Side-chain swaps in a minibinder against PHIKZ250

The target, PHIKZ250: MKRNFEDDHVVMAVEVYEKLKEAAAYSLHSSEISKIERHMRKFNRVQRDKHIENMHMEMLEKREAIRKAKSFFSQNAGKIGCVVDRLVKVCEVYKMDKSMVVVEFLQHKSKIKVPVNPEKITILTIK

The starting binder, 63 residues long: SNEDEDEEMKIILSDILLDALDTVAKIRDDAKASGSPSSPAIVARAAEIEKMLFDLLARVANS

Computed backbone of the complex, before any changes:
Amino acid sequence: MKRNFEDDHVVMAVEVYEKLKEAAAYSLHSSEISKIERHMRKFNRVQRDKHIENMHMEMLEKREAIRKAKSFFSQNAGKIGCVVDRLVKVCEVYKMDKSMVVVEFLQHKSKIKVPVNPEKITILTIK
Amino acid sequence: SNEDEDEEMKIILSDILLDALDTVAKIRDDAKASGSPSSPAIVARAAEIEKMLFDLLARVANS
Repeated sequence: MKRNFEDDHVVMAVEVYEKLKEAAAYSLHSSEISKIERHMRKFNRVQRDKHIENMHMEMLEKREAIRKAKSFFSQNAGKIGCVVDRLVKVCEVYKMDKSMVVVEFLQHKSKIKVPVNPEKITILTIK
Repeated sequence: SNEDEDEEMKIILSDILLDALDTVAKIRDDAKASGSPSSPAIVARAAEIEKMLFDLLARVANS
């Protein structure tokens, strides 16, 4: 019996995920990938716990980062830039974390928007 | 140098993640359009994979 439409889509989604792992292994060994995943999970847990315990100190630093992101957006709204060597458009201040700016990757049919630190965005200056 | 190799790795991973996001988004959209009884499960699985890929892309871009 031939696979139906739904089974093919599930297989393709899994194959995309496995393709990501295979391509990452092109640059990293699988043990290094596992180590990165463990460190990222630990980092996220520690950052969440630390945020709860150290809110006052980080609040002052956070306010400065928010001010910088708002200033960046005020100067660069709608401009074209680069993130990870890909063309992006500066879209908005990120509502869930206002120290970040949402960019849209332009060379894709789907709408791919990612919050990034303004310091990771290179604005293209023509002329 | 190690700095240049790290940057190249970020670019390669970002390309793979962006291509994967396009593929998963197409799978999700096709499933929505099909009207099949299995479409909600496929859409939910695709959304889960997209979230993982978005999180990875954001981490690479901000690293």

The binder lays two helices against strands and loops of the target. On its first helix, Ile11 and Ser14 rest on target Val84, Leu18 and Leu21 share target Ile112, Asp15 forms a salt bridge with target Arg86, and Asp22 hydrogen-bonds to target His108. On its second, Phe54 meets target Ile112, Leu57 covers target Phe105 and Val114, and Asn62 reaches the target backbone. All structures and binding outcomes here are computed, not measured. Each mutant is built on the running best, initially the starting binder, and compared with it.

The I49Y and M52N form of the binder is predicted to grip the target less tightly. Neither original residue, both on the second helix, holds a steady target contact, and the mutant cannot be placed reliably, so contacts do not explain the loss.

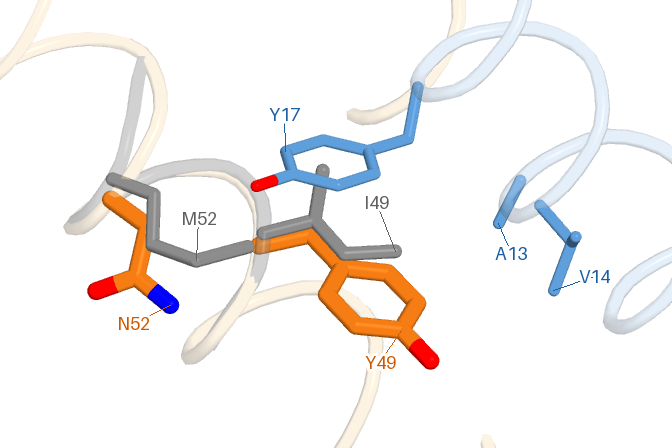
I49Y and M52N near target Ala13, Val14 and Tyr17, with old side chains gray, new ones orange and target residues blue. Throughout, dashed lines are the polar contacts of just the one model drawn; the text follows the consensus of the predictions, so the two can differ.

The I11K mutant is expected to lose much of its affinity. Binder Ile11 lies against Val84 and Asp85 in a target loop, whereas the lysine form has no dependable pose. Lysine could in principle pair with the aspartate, but nonpolar packing on the valine appears to matter more.

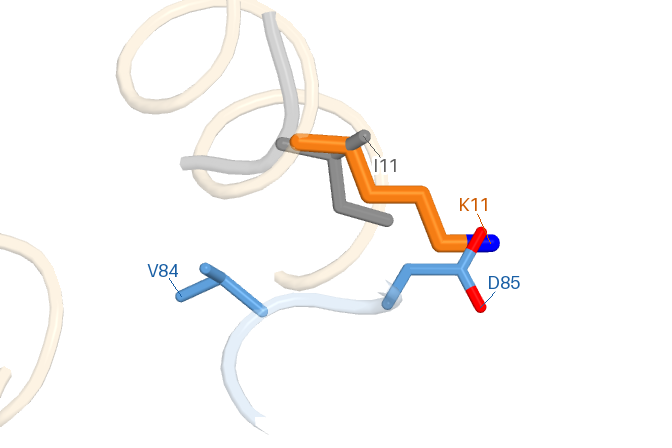
I11K beside target Val84 and Asp85.

For A25Y, the predicted direction of binding is downward. Ala25, on the binder's first helix, only grazes target Ser110, and the mutant's placement is uncertain. There may be too little room here for an aromatic ring.

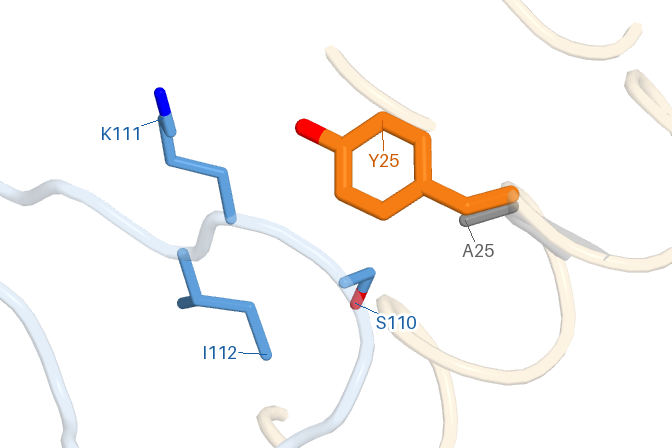
A25Y beside target Ser110, Lys111 and Ile112.

The modelled interaction made by the I49Y mutant loses strength against the running best. This swap is thus unfavorable even without M52N. With no steady contact before and no trustworthy pose after, the cause remains open.

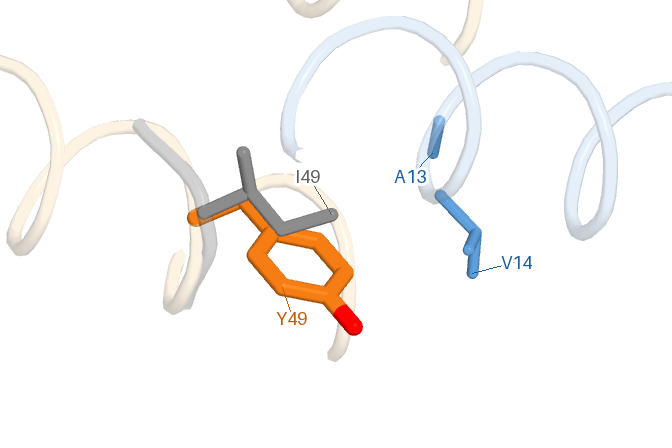
I49Y near target Ala13 and Val14.

With S34L in place, the binder is predicted to underperform the running best by a wide margin. Ser34, late in its first helix, has no lasting target partner, and the mutant finds no clear pose. Leucine might disturb the turn between the helices, but the contacts are silent on this.

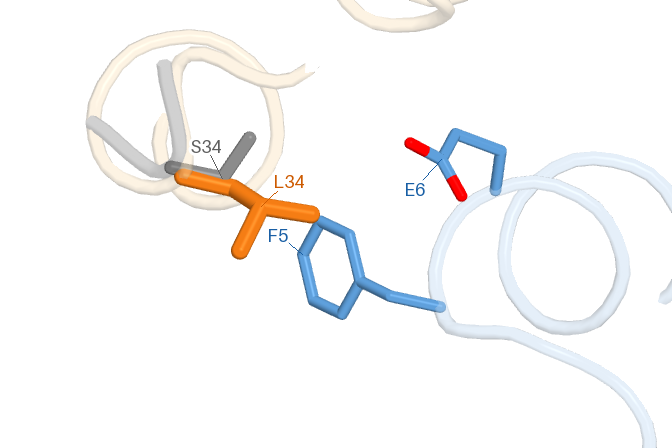
S34L near target Phe5 and Glu6.

With S36R and V60L applied, computed binding is greatly reduced. Neither Ser36 in the binder's connecting loop nor Val60 on its second helix steadily engages the target. The mutant's position is unresolved, and neither swap can be singled out.

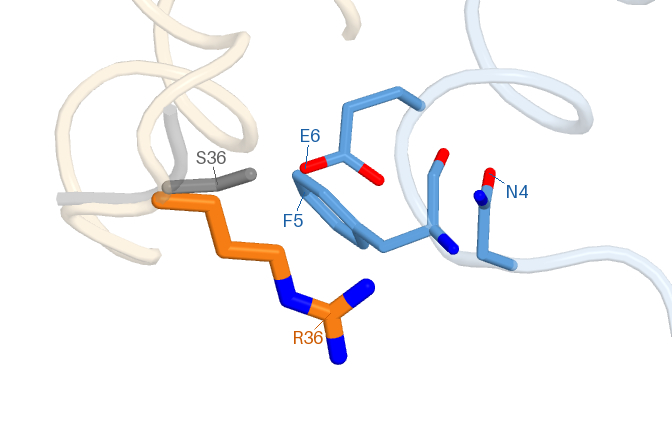
S36R near target Asn4, Phe5 and Glu6.

The A61W form is predicted to hold the target less tightly. Ala61, near the end of the binder's second helix, only brushes target Val83, Val84, Val116 and Lys120. Tryptophan presses on those valines and reaches target Arg86, Val88, Phe105 and Val114. The binder shifts, however, and despite some new contacts, its Ser14 leaves target Val84 and its Leu18 leaves target Arg86 and Ile112. The large ring seems to fill this hydrophobic patch at the first helix's expense.

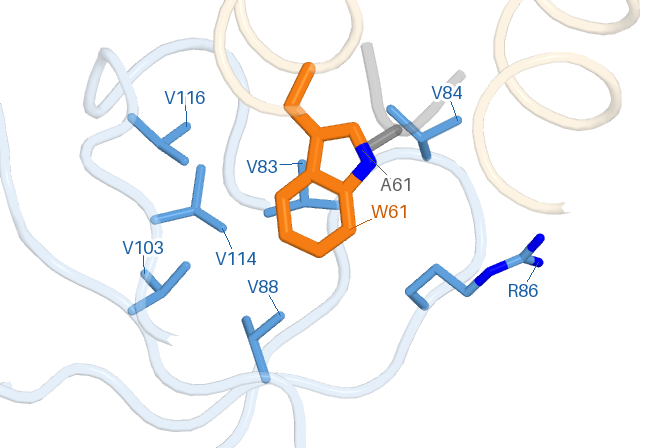
A61W among target Val83, Val84, Arg86, Val88, Val114 and Val116.

The N62Y mutant is expected to lose a great deal of affinity. Binder Asn62 hydrogen-bonds to the backbone of target Pro115 and Asn117 while leaning on Val116. Tyrosine yields no convincing pose, probably because its ring cannot reproduce the bonds of a compact amide.

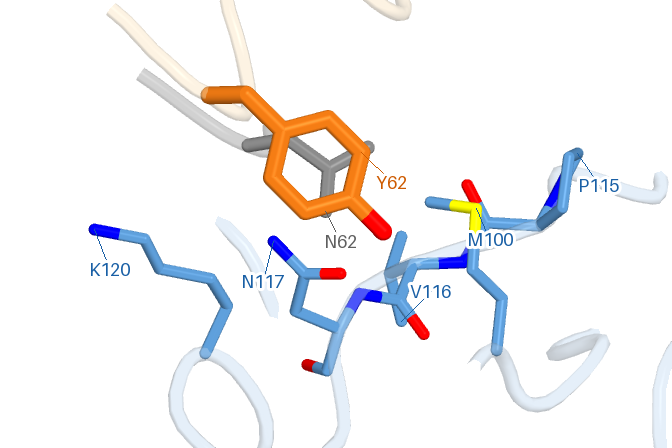
N62Y beside target Pro115, Val116 and Asn117.

For L13Q with L21M, predicted binding moves sharply downward. On the binder's first helix, Leu21 sits against target Ile112, while Leu13 has no steady partner. The mutant cannot be positioned with confidence, and either the polar glutamine or the more flexible methionine could be weakening hydrophobic packing.

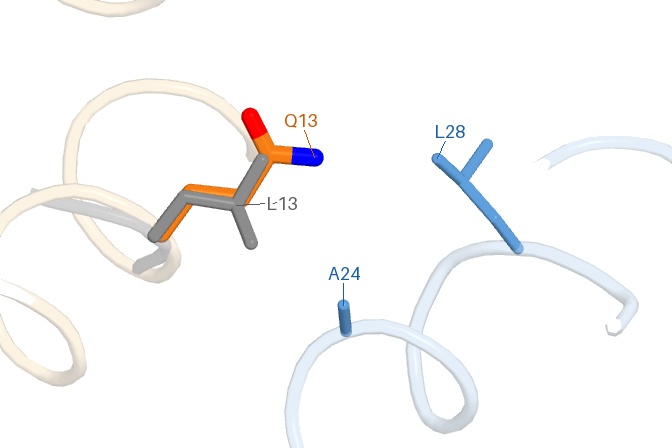
L13Q near target Ala24 and Leu28.

The modelled interaction made by the A31I mutant keeps roughly the strength of the running best. The pose moves, but neither side chain at this first-helix position steadily touches the target, which fits the neutral result. The starting binder remains the running best.

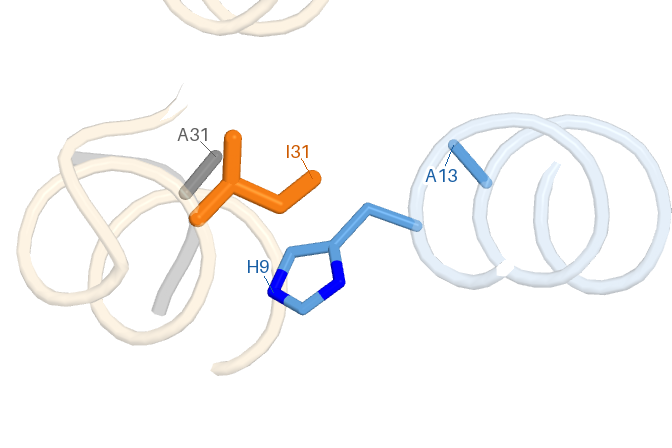
A31I near target His9 and Ala13.

With A61I in place, the binder is predicted to outperform the running best. Where alanine made only glancing contact, isoleucine nestles against target Val83, Phe105 and Val116. It plausibly fills the patch without tryptophan's excess bulk. The pose also shifts, giving binder Arg45 a salt bridge to target Glu22, although like charges approach too: binder Arg45 nears target Lys19, and binder Lys10 nears target Lys50. A61I is carried forward.

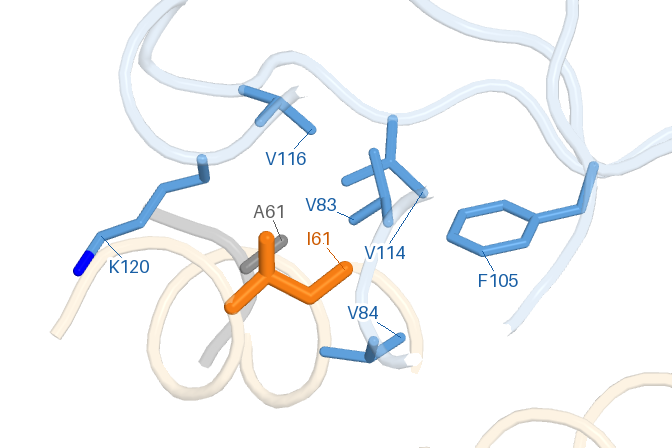
A61I among target Val83, Val84, Phe105 and Val116.

With I49Y applied to this new background, computed binding is greatly reduced. Binder Ile49 now rests on target Lys19 and Ala23, and tyrosine keeps neither contact. Binder Met9 and Ile12 also part from target Lys42 and His39, respectively, although binder Asp19 gains a salt bridge to target Arg86. Tyrosine is unfavorable in both backgrounds, suggesting that its ring unsettles the binder beyond the local contact.

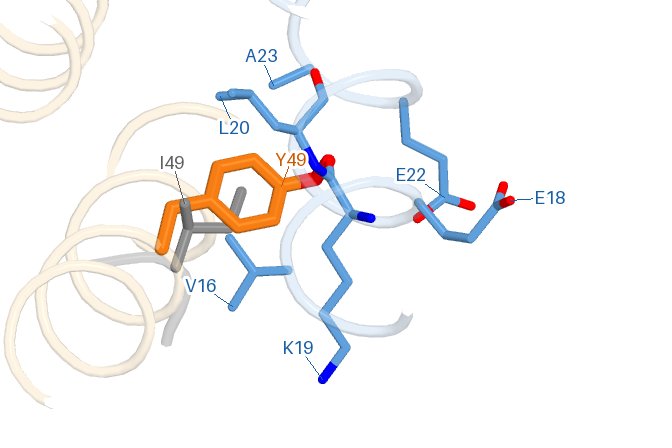
I49Y near target Lys19, Leu20, Glu22 and Ala23.

The D22L and I61T form is predicted to grip far less tightly. Binder Asp22 hydrogen-bonds to target His108 and Ser110, which a leucine side chain cannot do, and threonine brings a hydroxyl to Ile61's nonpolar patch. No reliable pose emerges, and either swap could be responsible.

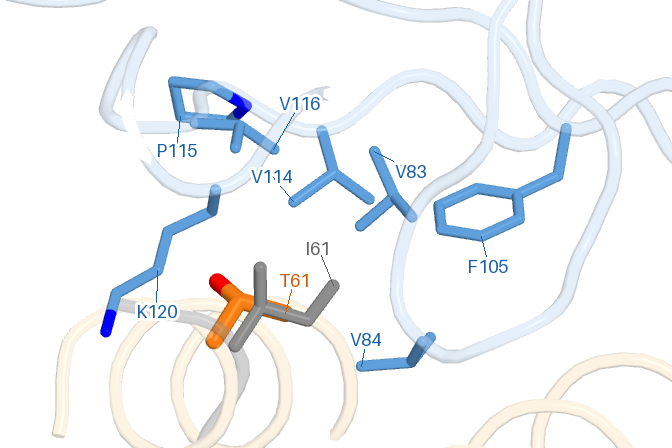
I61T among target Val83, Val84, Phe105 and Val116.

The I61R mutant is expected to suffer a large loss of affinity. Isoleucine's fit against target Val83, Phe105 and Val116 gives way to an uncertain placement. Burying a long, charged side chain there, near target Lys120, is probably costly.

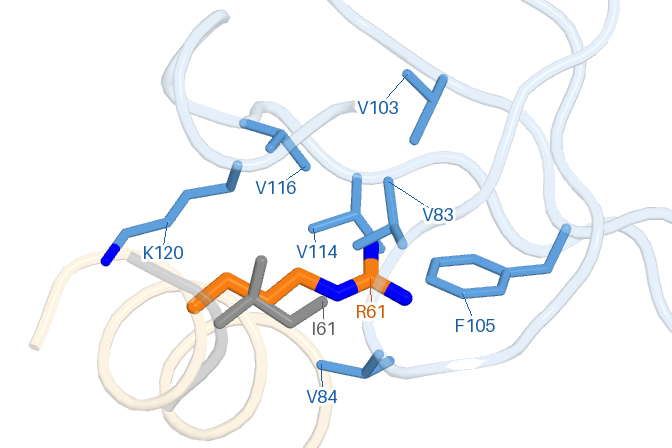
I61R among target Val83, Phe105, Val116 and Lys120.

For L18F with R59P, predicted binding goes down. On the binder's first helix, Phe18 retains leucine's target partners, Arg86, Phe105, His108 and Ile112. On the second, Pro59 loses arginine's contact with target Met12. The pose shifts, bringing binder Val24 onto target Leu20 but drawing binder Met9 off target Lys42 and Phe43. Proline may distort its helix, though the swaps are not tested apart.

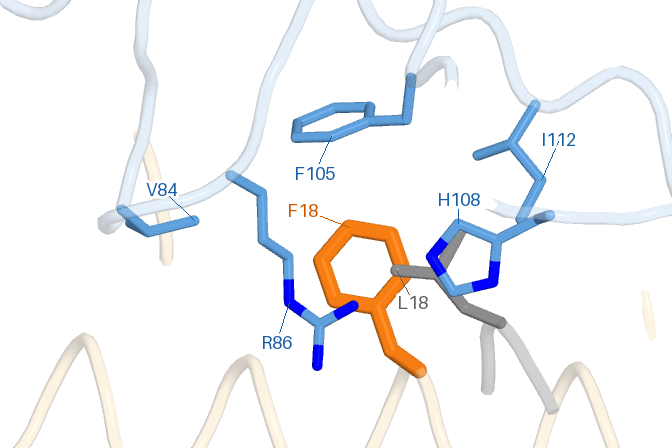
L18F among target Arg86, Phe105, His108 and Ile112.

The modelled interaction made by the I49R and F54L mutant gains strength over the running best. Binder Arg49 gives up isoleucine's packing on target Lys19 and Ala23, as tyrosine did, so that packing seems dispensable. Binder Leu54 skims target Lys113 and Val114 much as phenylalanine did, and also Ile112. Elsewhere, binder Leu17 gains target Leu20, binder Ile61 gains target Val84, and binder Arg45 no longer crowds the like charge of target Lys19. These changes may outweigh the loss of binder Asp22's hydrogen bond to target Ser110 and binder Leu56's contact with target Met40. Neither swap can take sole credit, and both are carried forward.

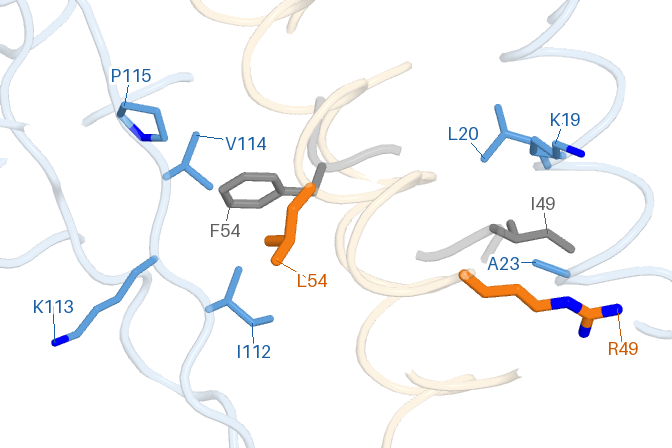
I49R and F54L with target Lys19, Ala23, Ile112, Lys113 and Val114.

With I61V and S63A in place, the binder is predicted to roughly match the running best. Binder Val61 keeps target Val83 and Val84 but releases Phe105 and Val116, while binder Leu57 picks up Phe105, perhaps compensating. At the binder's tip, Ala63 loses serine's packing and hydrogen bond with target Gln47, yet still touches Phe43 and bonds through its backbone to Lys120. Neither swap is kept.

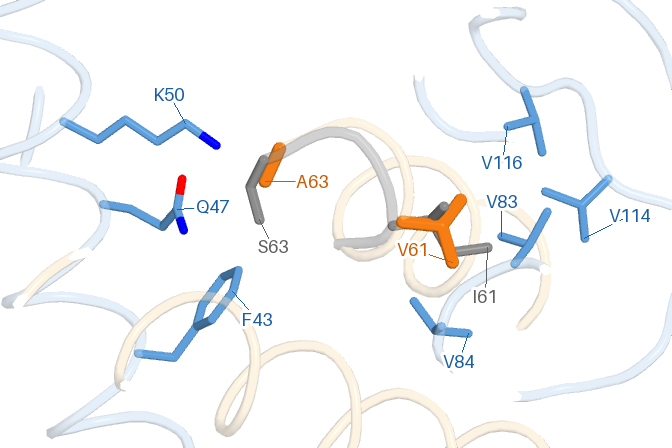
I61V and S63A with target Phe43, Gln47, Val83, Val84 and Val116.

With D6E applied, computed binding is approximately maintained. Asp6, early in the binder's first helix, touches target Val46 and forms a salt bridge with Lys50. The longer glutamate holds neither, suggesting that these contacts contribute little. The swap is not kept.

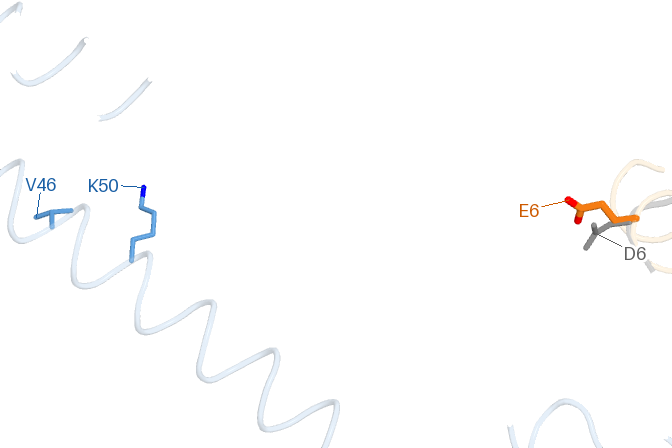
D6E beside target Val46 and Lys50.

The best design overall carries I49R, F54L and A61I, and is predicted to bind far better than the starting binder. Its sequence is: SNEDEDEEMKIILSDILLDALDTVAKIRDDAKASGSPSSPAIVARAAEREKMLLDLLARVINS

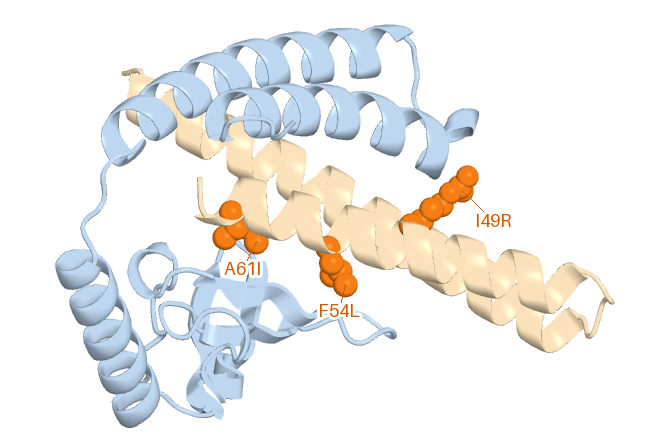
The final complex, with the target pale blue, the binder pale orange and the side chains changed by I49R, F54L and A61I as orange spheres.

Against this target, the predictions favor a medium-sized, branched hydrophobic side chain at binder position 61, facing target Val83, Val84, Phe105 and Val116. Isoleucine suits it, and valine is tolerated alongside S63A. Next door, they favor the amide of binder Asn62 for bonding to the target backbone, and earlier in that helix they favor Arg49 and Leu54 as a pair.

On the first helix, the favored design keeps nonpolar Ile11 on target Val84, Leu18 and Leu21 on target Ile112, and acidic Asp15 and Asp22 at target Arg86 and His108, though of these only Ile11 is tested alone. Nonpolar binder residues including Met9, Leu13, Leu17 and Val60 cover the target's helices. The predictions argue against tryptophan or arginine at binder position 61, lysine at 11, leucine at 34, and tyrosine at 25, 49 or 62. They favor added bulk when it fills the local space and leaves the rest of the binder well seated.